# A nanobody against a RelE/ParE family toxin

The starting design was a 118-residue nanobody modelled against a type II toxin-antitoxin system RelE/ParE family toxin from Trichonephila, possibly one domain of the protein.

Target sequence: MNQERLFYRVTQEKSVVKSLKKVPKMYSPAIQELMCHLEVDPLNASQKSLSGVHNGYIKRIGDWRIIYIVDPKNRTVNLVKMEQRKNVYK

Starting nanobody: EVQLQASGGGLVQPGGSLRLSCAASGIVSSINSVSWYRQAPGKQREVVATINSLGTIKYQDSVEGRFTISRDMAKNTVYLQMNSLKPEDTAVYFCNAPVLVYEFKDYWGQGTQVTVSS

Backbone model:
Amino acid sequence: MNQERLFYRVTQEKSVVKSLKKVPKMYSPAIQELMCHLEVDPLNASQKSLSGVHNGYIKRIGDWRIIYIVDPKNRTVNLVKMEQRKNVYK
Amino acid sequence: EVQLQASGGGLVQPGGSLRLSCAASGIVSSINSVSWYRQAPGKQREVVATINSLGTIKYQDSVEGRFTISRDMAKNTVYLQMNSLKPEDTAVYFCNAPVLVYEFKDYWGQGTQVTVSS
């Protein structure tokens, strides 16, 4: 079924949809670039793995972090969390 | 709240060409990739070509070299140039845009008929 698509299917949890509405428009190109990379080669779209989560990854865009999980068997990527870091050090 | 309109189908002879258009309207910023699908009578719908907003393209093997997908960002339109058409390309062609919103929502265009016949 999923093998009919030419790209991975990228999905989002509700919390990610809410967080995307808060992201300044200046980050829209970087977010779009990430989504395109996730569709094509999601296992190599980030260099940073999420500790303790198989096929879990973290990508940073400005002050925001996006956490996603890749399922190669079903060819899906699910964005599970997106959060803002206010400062590098508090 | 994205609308897709597919057009450009018709009747052509084998070896002929057609260009299909998929125009997007509404909140088009939620669209990342656009795919062309086709469905012949009695067959399941199959993907033909896909393009994303960075210009990455993939084709189904049976059309690679004959079909070209392209995108006009200013017009929010994706094209499928179909050359060297064969009778087996006869189908209703649809455009599809999976969006990045929750609930796994896809947008589908109305189909346009392509008939390749002598």

Residues are numbered sequentially along each chain, not by an antibody convention. All structures and outcomes described here came from computation rather than experiment.

The nanobody sat across three parts of the target. Its V47, T50 and K58 met target L6 in an N-terminal loop, and much of CDR2 gathered around neighbouring target F7. Along a target helix, nanobody N32 and S33 hydrogen-bonded to E39, nanobody S53 bonded to Q32, and nanobody L54 lay against E33 and C36. CDR3 reached target V10, Q12 and V17. Each step added nanobody mutations to the best design so far and was compared with it.

## Contacts across the three CDRs

In step 1, N32G+N52T+L100F ranked worse. Glycine removed the CDR1 side chain that bonded to target E39, threonine shortened the CDR2 residue against target F7 and C36, and phenylalanine enlarged the CDR3 residue against target V10 and M35. The variant could not be placed reliably, so its new contacts were unknown.

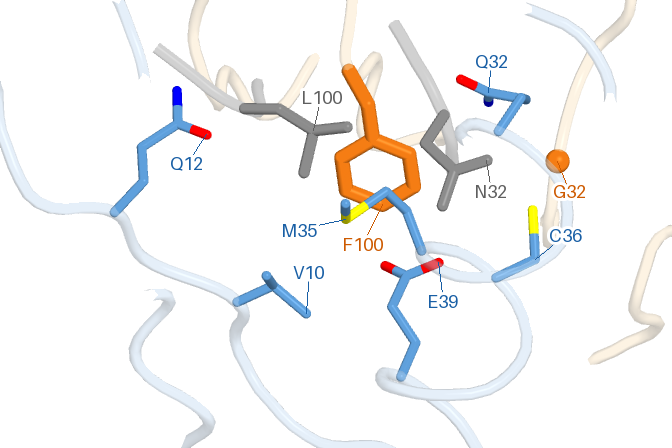
L100F and N32G near target V10, M35 and E39, with old side chains gray, new ones orange and target residues blue. In every panel, a dashed line is a polar contact in that particular model; the description keeps to bonds found in a majority of the models.

Step 2, K58I+L100N, made the modelled interaction much weaker. In CDR2, K58 had lain along target L6 and F7 and bonded to the L6 backbone, a bond isoleucine's side chain cannot make. Asparagine brought a polar group to L100's hydrophobic contact. Either could have mattered, but no dependable complex emerged.

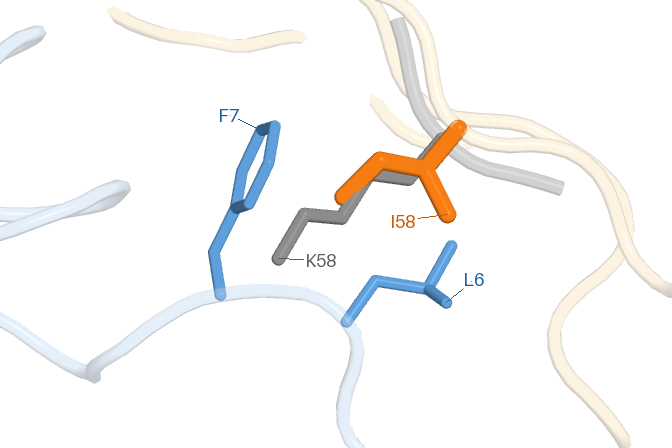
K58I beside target L6 and F7.

T50V+T56F+D106Y ranked far worse in step 3. The CDR2 threonines had flanked target F7, and both lost their hydroxyls, with position 56 gaining a bulky ring. Tyrosine could not preserve the salt bridge from CDR3's D106 to target R9. The binding mode became uncertain.

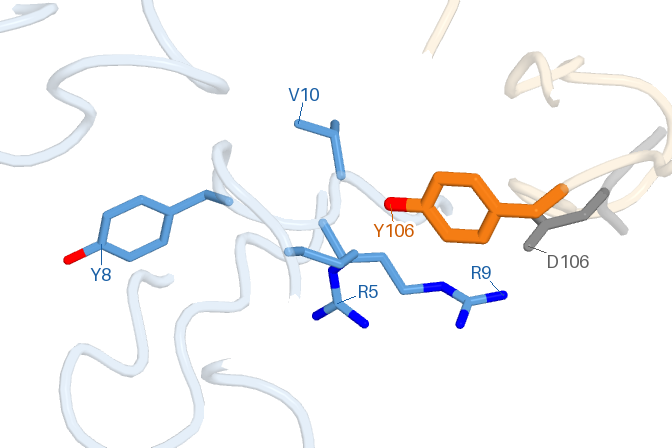
D106Y near target R5 and R9, with the variant laid onto the earlier pose.

With N32D+Y102W in step 4, the modelled interaction weakened sharply. Aspartate placed a negative charge where N32 had bonded to target E39, plausibly causing repulsion. Tryptophan enlarged the CDR3 ring that had touched target V17. Neither effect could be checked, since the model found no convincing arrangement.

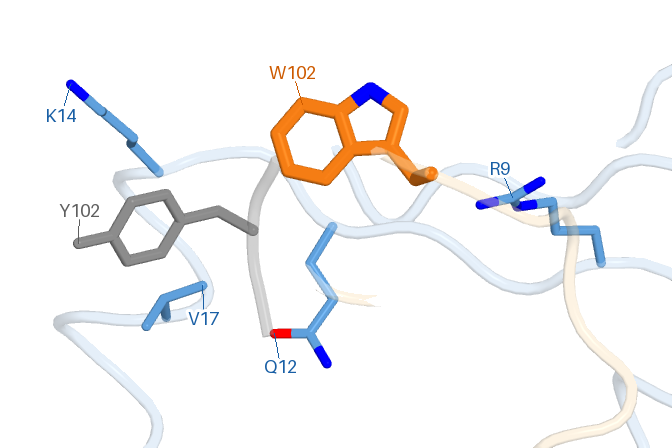
Y102W near target Q12 and V17, with the variant laid onto the earlier pose.

## The target helix and the F7 loop

Step 5 introduced S53E+T56G+D106P, which ranked far worse. A long acidic side chain replaced the serine bonded to target Q32, glycine removed the side chain touching target F7 and V40, and proline eliminated the charge paired with target R9. The variant's position on the target was unresolved.

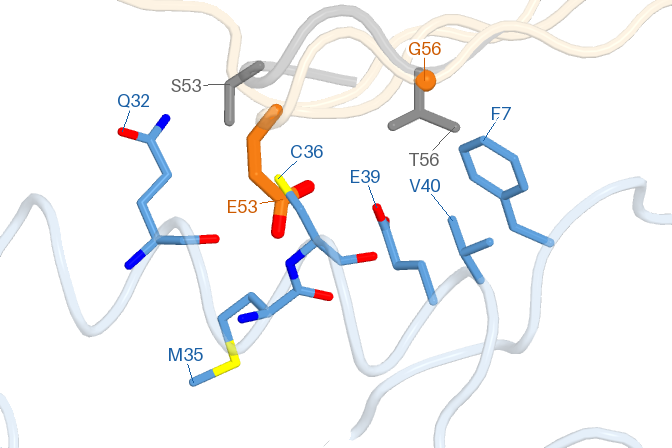
T56G and S53E near target F7, Q32 and V40, with the variant laid onto the earlier pose.

The modelled interaction was much weaker for S33T+L54R in step 6. Nanobody S33 had touched target F7 while bonding to E39, and threonine kept the hydroxyl but added a branch. Arginine replaced the leucine against target E33 and C36. Although it might have paired with that glutamate, no trustworthy complex formed.

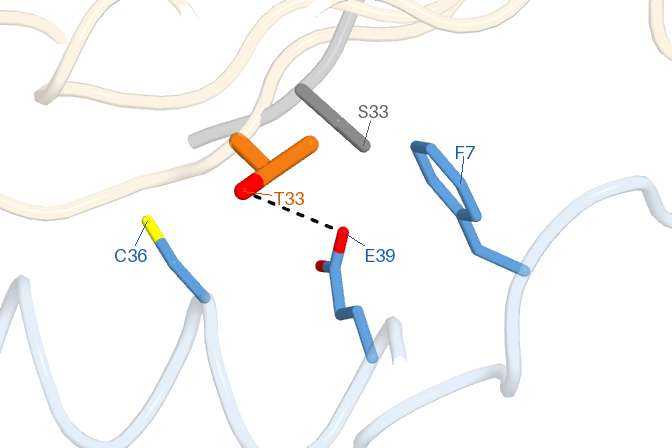
S33T among target F7, C36 and E39.

In step 7, S33V+F104L also ranked far worse. Valine lacked the hydroxyl for bonding to target E39, while F104 in CDR3 had made no consistent target contact. Crowding by a branched residue at 33 would fit this step and the previous one, though the lack of a reliable model left that unproven.

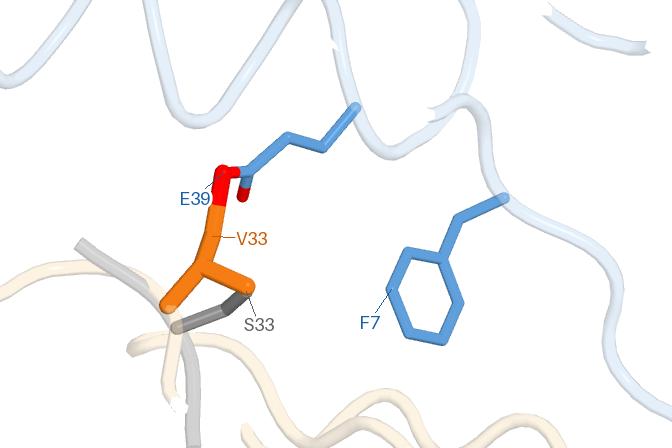
S33V between target F7 and E39.

T56N+I57T, in step 8, ranked better. In CDR2, N56 kept the threonine's contact with target V40 but gave up F7, while T57 grazed target F7 where isoleucine had had no steady partner. These small shifts did not explain the gain. Both mutations were carried forward.

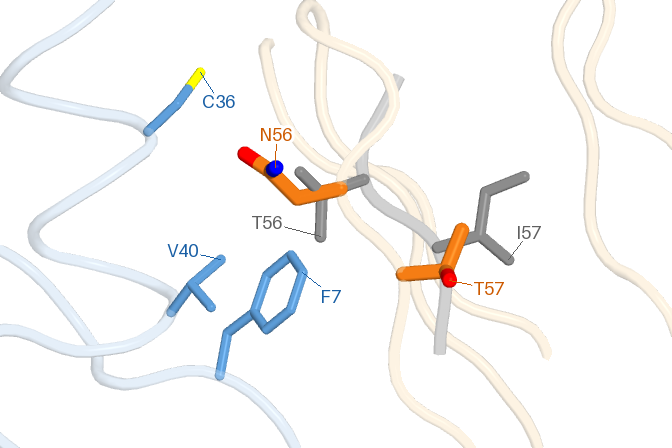
T56N and I57T near target F7, C36 and V40.

Step 9, S33D+L100M, greatly weakened the modelled interaction. In the updated design, nanobody S33 still bonded to target E39, whereas L100 only brushed target Q12. Aspartate at 33 may have been both too large and repelled by the glutamate, but the variant had no well-defined placement.

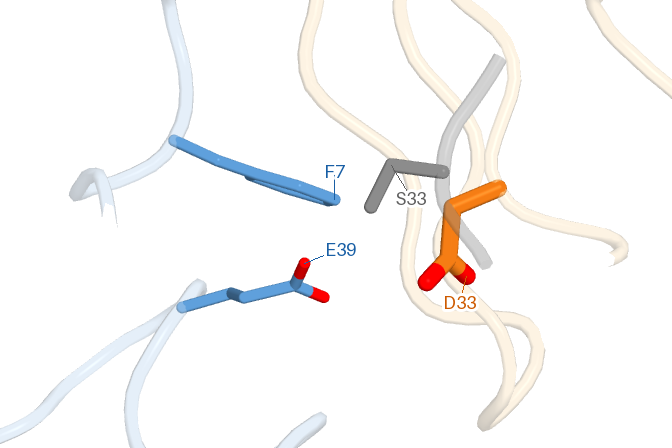
S33D near target F7 and E39, with the variant laid onto the earlier pose.

## CDR3 and its CDR1 neighbours

In step 10, V34M+P98L+Y102F ranked far better. M34 in CDR1, like the valine, made no steady target contact. L98 rested against target R5, which proline had scarcely reached. Y102 had by then lacked a stable partner, but F102 lay against target L20 and K21 and made a backbone hydrogen bond to target Q12.

Nanobody F104 also gained a backbone bond to target Q12, E103 met target V17, and S53 settled against target Q32, although S33 lost its bond to target E39. Removing a proline and a ring hydroxyl may have let CDR3 reseat on a nonpolar surface. The mutations could not be credited separately, and all three were kept.

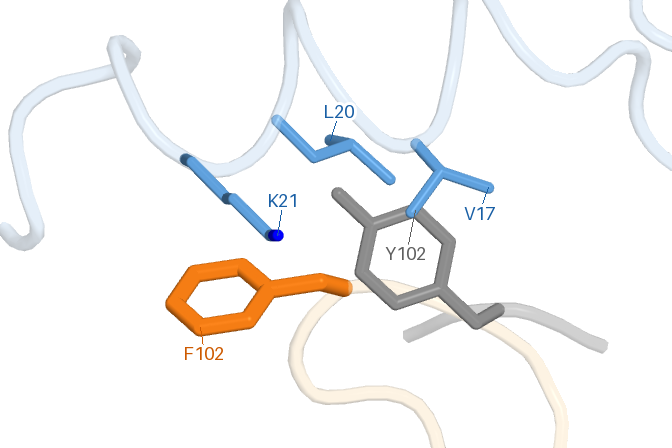
Y102F beside target V17, L20 and K21, with the old binder laid onto the new pose.

N32Q+F102L made the modelled interaction much weaker in step 11. The longer nanobody Q32 still bonded to target E39 and also pressed against M35. L102 retained the backbone bond to target Q12 and the K21 contact, but no longer reached L20. Nanobody S53 and L98 lost their packing against target Q32 and R5. Preserving the mutated residues' hydrogen bonds was apparently not enough.

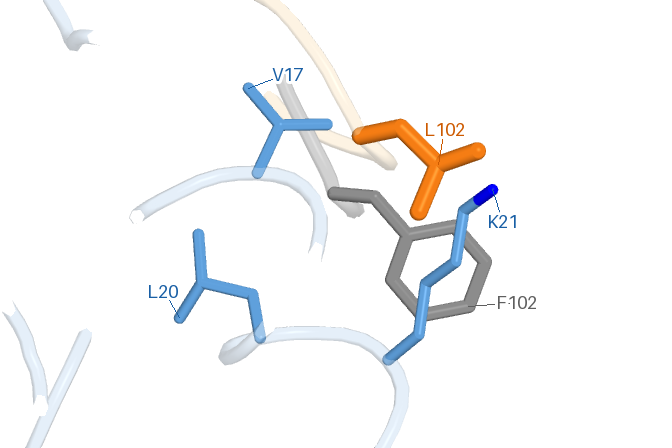
F102L beside target V17, L20 and K21.

Step 12, S29G+F102N, ranked worse. In CDR1, G29 lost the backbone bond to target Q32, and N102 kept target K21 but lost L20 and Q12. Nanobody K58 and F104 gained contacts, while N52, L98 and L100 lost some. As with leucine, the smaller residue at 102 seemed unable to span the surface covered by phenylalanine.

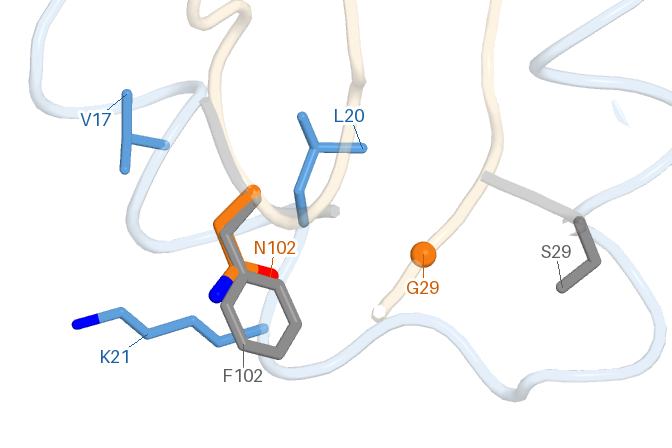
F102N and S29G, with target V17, L20 and K21.

The modelled interaction became far weaker with N32F+T57W+F104A in step 13. F32 spread over target M35, C36 and E39 without the hydrogen bond, and nanobody S29 and I31 lost their backbone bonds to target Q32, perhaps displaced by the ring. W57, like threonine, only skimmed target F7. A104 abandoned phenylalanine's contacts with target V10, M35 and Q12.

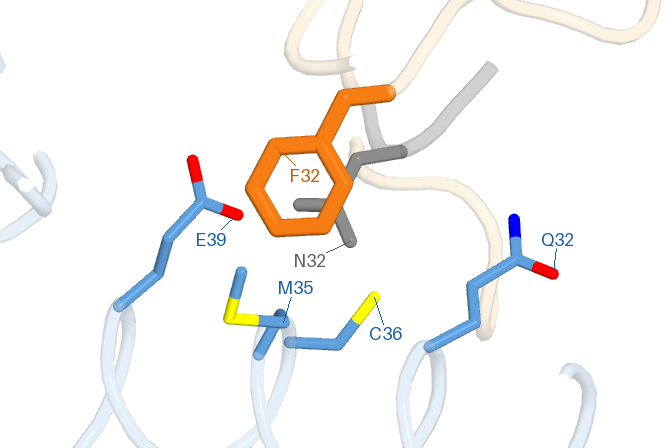
N32F against target Q32, M35, C36 and E39.

In step 14, N32A+E103S ranked far worse. A32 could not bond to target E39 and hardly reached the helix, while S103 kept only a trace of glutamate's contact with target V17. Hydrogen bonds from nanobody Y37, N52 and S53 to target E4, E39 and Q32 disappeared too, suggesting a loosening across the interface.

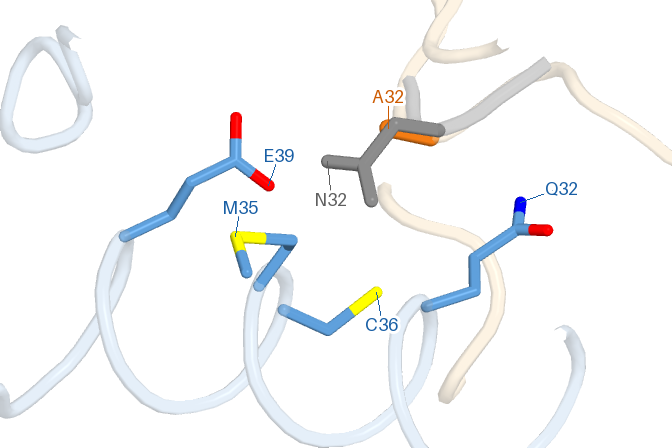
N32A facing target Q32, M35, C36 and E39.

## CDR2 and the N-terminal loop

S30Q+T50A, in step 15, left the modelled interaction much weaker. Q30, like serine, only grazed target Q32, and A50 touched target L6 as well as F7. Nanobody S33 and N52 gained contacts, but S53 lost its hold on target Q32 and F102 its backbone bond to target Q12. The local contacts did not explain the decline, which may have reflected these more distant losses.

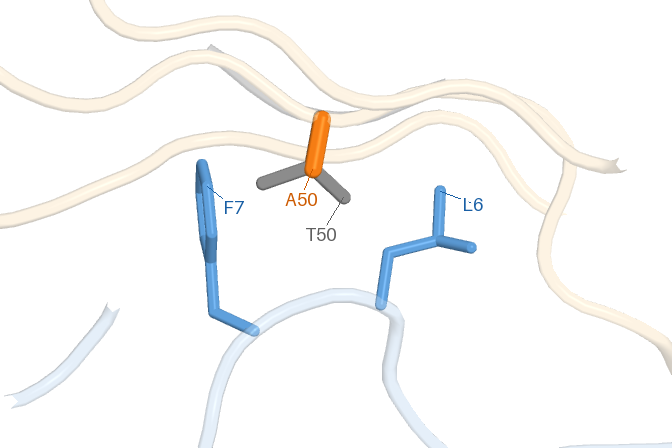
T50A beside target L6 and F7.

Step 16 combined L54N+K58I+Y59I and ranked far worse. N54 kept target C36 but lost leucine's contacts with E33 and H37. I58 still lay along target L6 and F7, without lysine's positive charge near target R75, and position 59 remained peripheral. Nanobody Y37, N52 and F104 lost hydrogen bonds. Any relief of charge repulsion seemed to be outweighed.

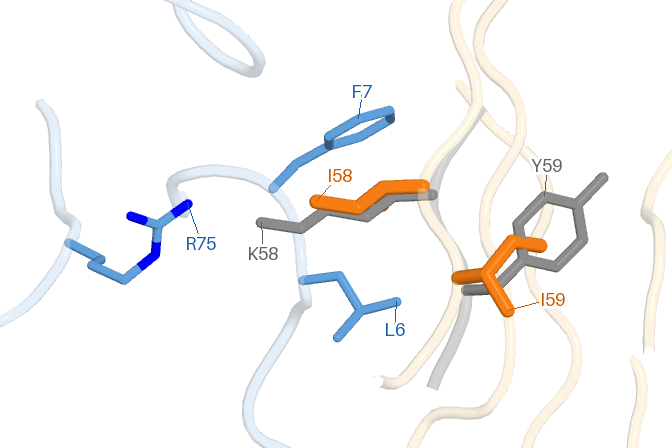
K58I and Y59I near target L6, F7 and R75.

For S30T+N52Y+K58I in step 17, the modelled interaction was far weaker. S30 had been marginal, but N52 had fitted against target F7 and C36 while bonding to E39, a space probably too tight for tyrosine. Isoleucine again replaced the lysine along target L6 and F7. No credible complex was obtained.

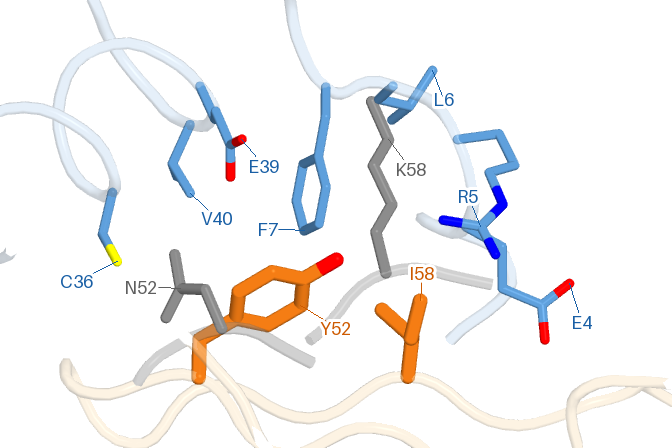
N52Y and K58I near target L6, F7, C36 and E39.

## The strand at V10 and Q12

In step 18, E103R+F104V ranked worse. R103 left target V17 and merely brushed Q12. V104 touched target Q12 but lost the backbone bond and the contacts with target V10 and M35. Nanobody L100 took over V10 and the Q12 bond, which may have softened the loss. Nanobody S33 regained target E39, while N52 lost it and S53 lost target Q32.

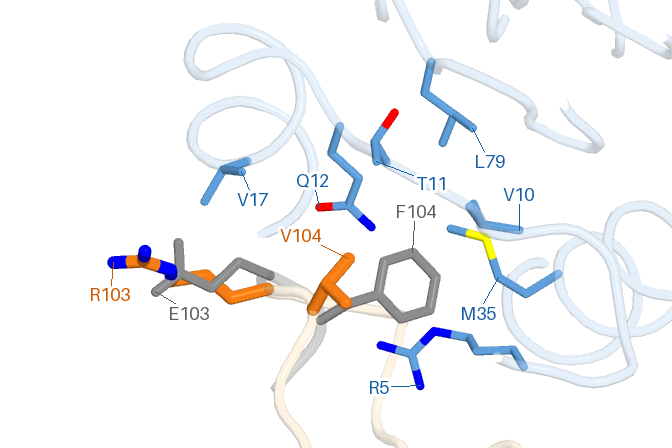
F104V and E103R near target V10, Q12, V17 and M35.

## What the target wants from a binder

The best design overall came from step 10 and carried V34M+T56N+I57T+P98L+Y102F. It ranked far better than the start, with a confidently predicted interface.

Final nanobody: EVQLQASGGGLVQPGGSLRLSCAASGIVSSINSMSWYRQAPGKQREVVATINSLGNTKYQDSVEGRFTISRDMAKNTVYLQMNSLKPEDTAVYFCNALVLVFEFKDYWGQGTQVTVSS

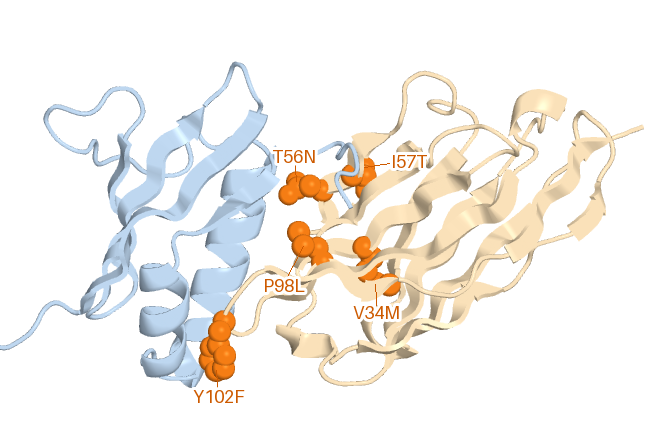
The final complex, with the target pale blue, the nanobody pale orange and side chains that differ from the start as orange spheres.

The predictions favored a largely hydrophobic CDR3, with F102 against target L20 and K21, F104 against target V10 and M35, and backbone bonds from both to target Q12. Around them, nanobody L98 met target R5, L100 met target M35, E103 met target V17, and D106 formed a salt bridge with target R5.

Along the target helix, the predictions favored compact polar residues: nanobody N32 and N52 for target E39, and S53 and the CDR1 backbone for target Q32. Nanobody L54 covered target E33, C36 and H37, while N56 touched target V40. The target's N-terminal loop was held by nanobody Y37, V47, T50 and K58, the last retained despite nearby target R75.

The predictions disfavored acidic residues facing target E39, larger residues at nanobody position 33, any tested replacement of N32 or N52, isoleucine at 58, and smaller side chains at 102 or 104. Because every step combined mutations, these preferences are inferences from recurring patterns rather than isolated effects.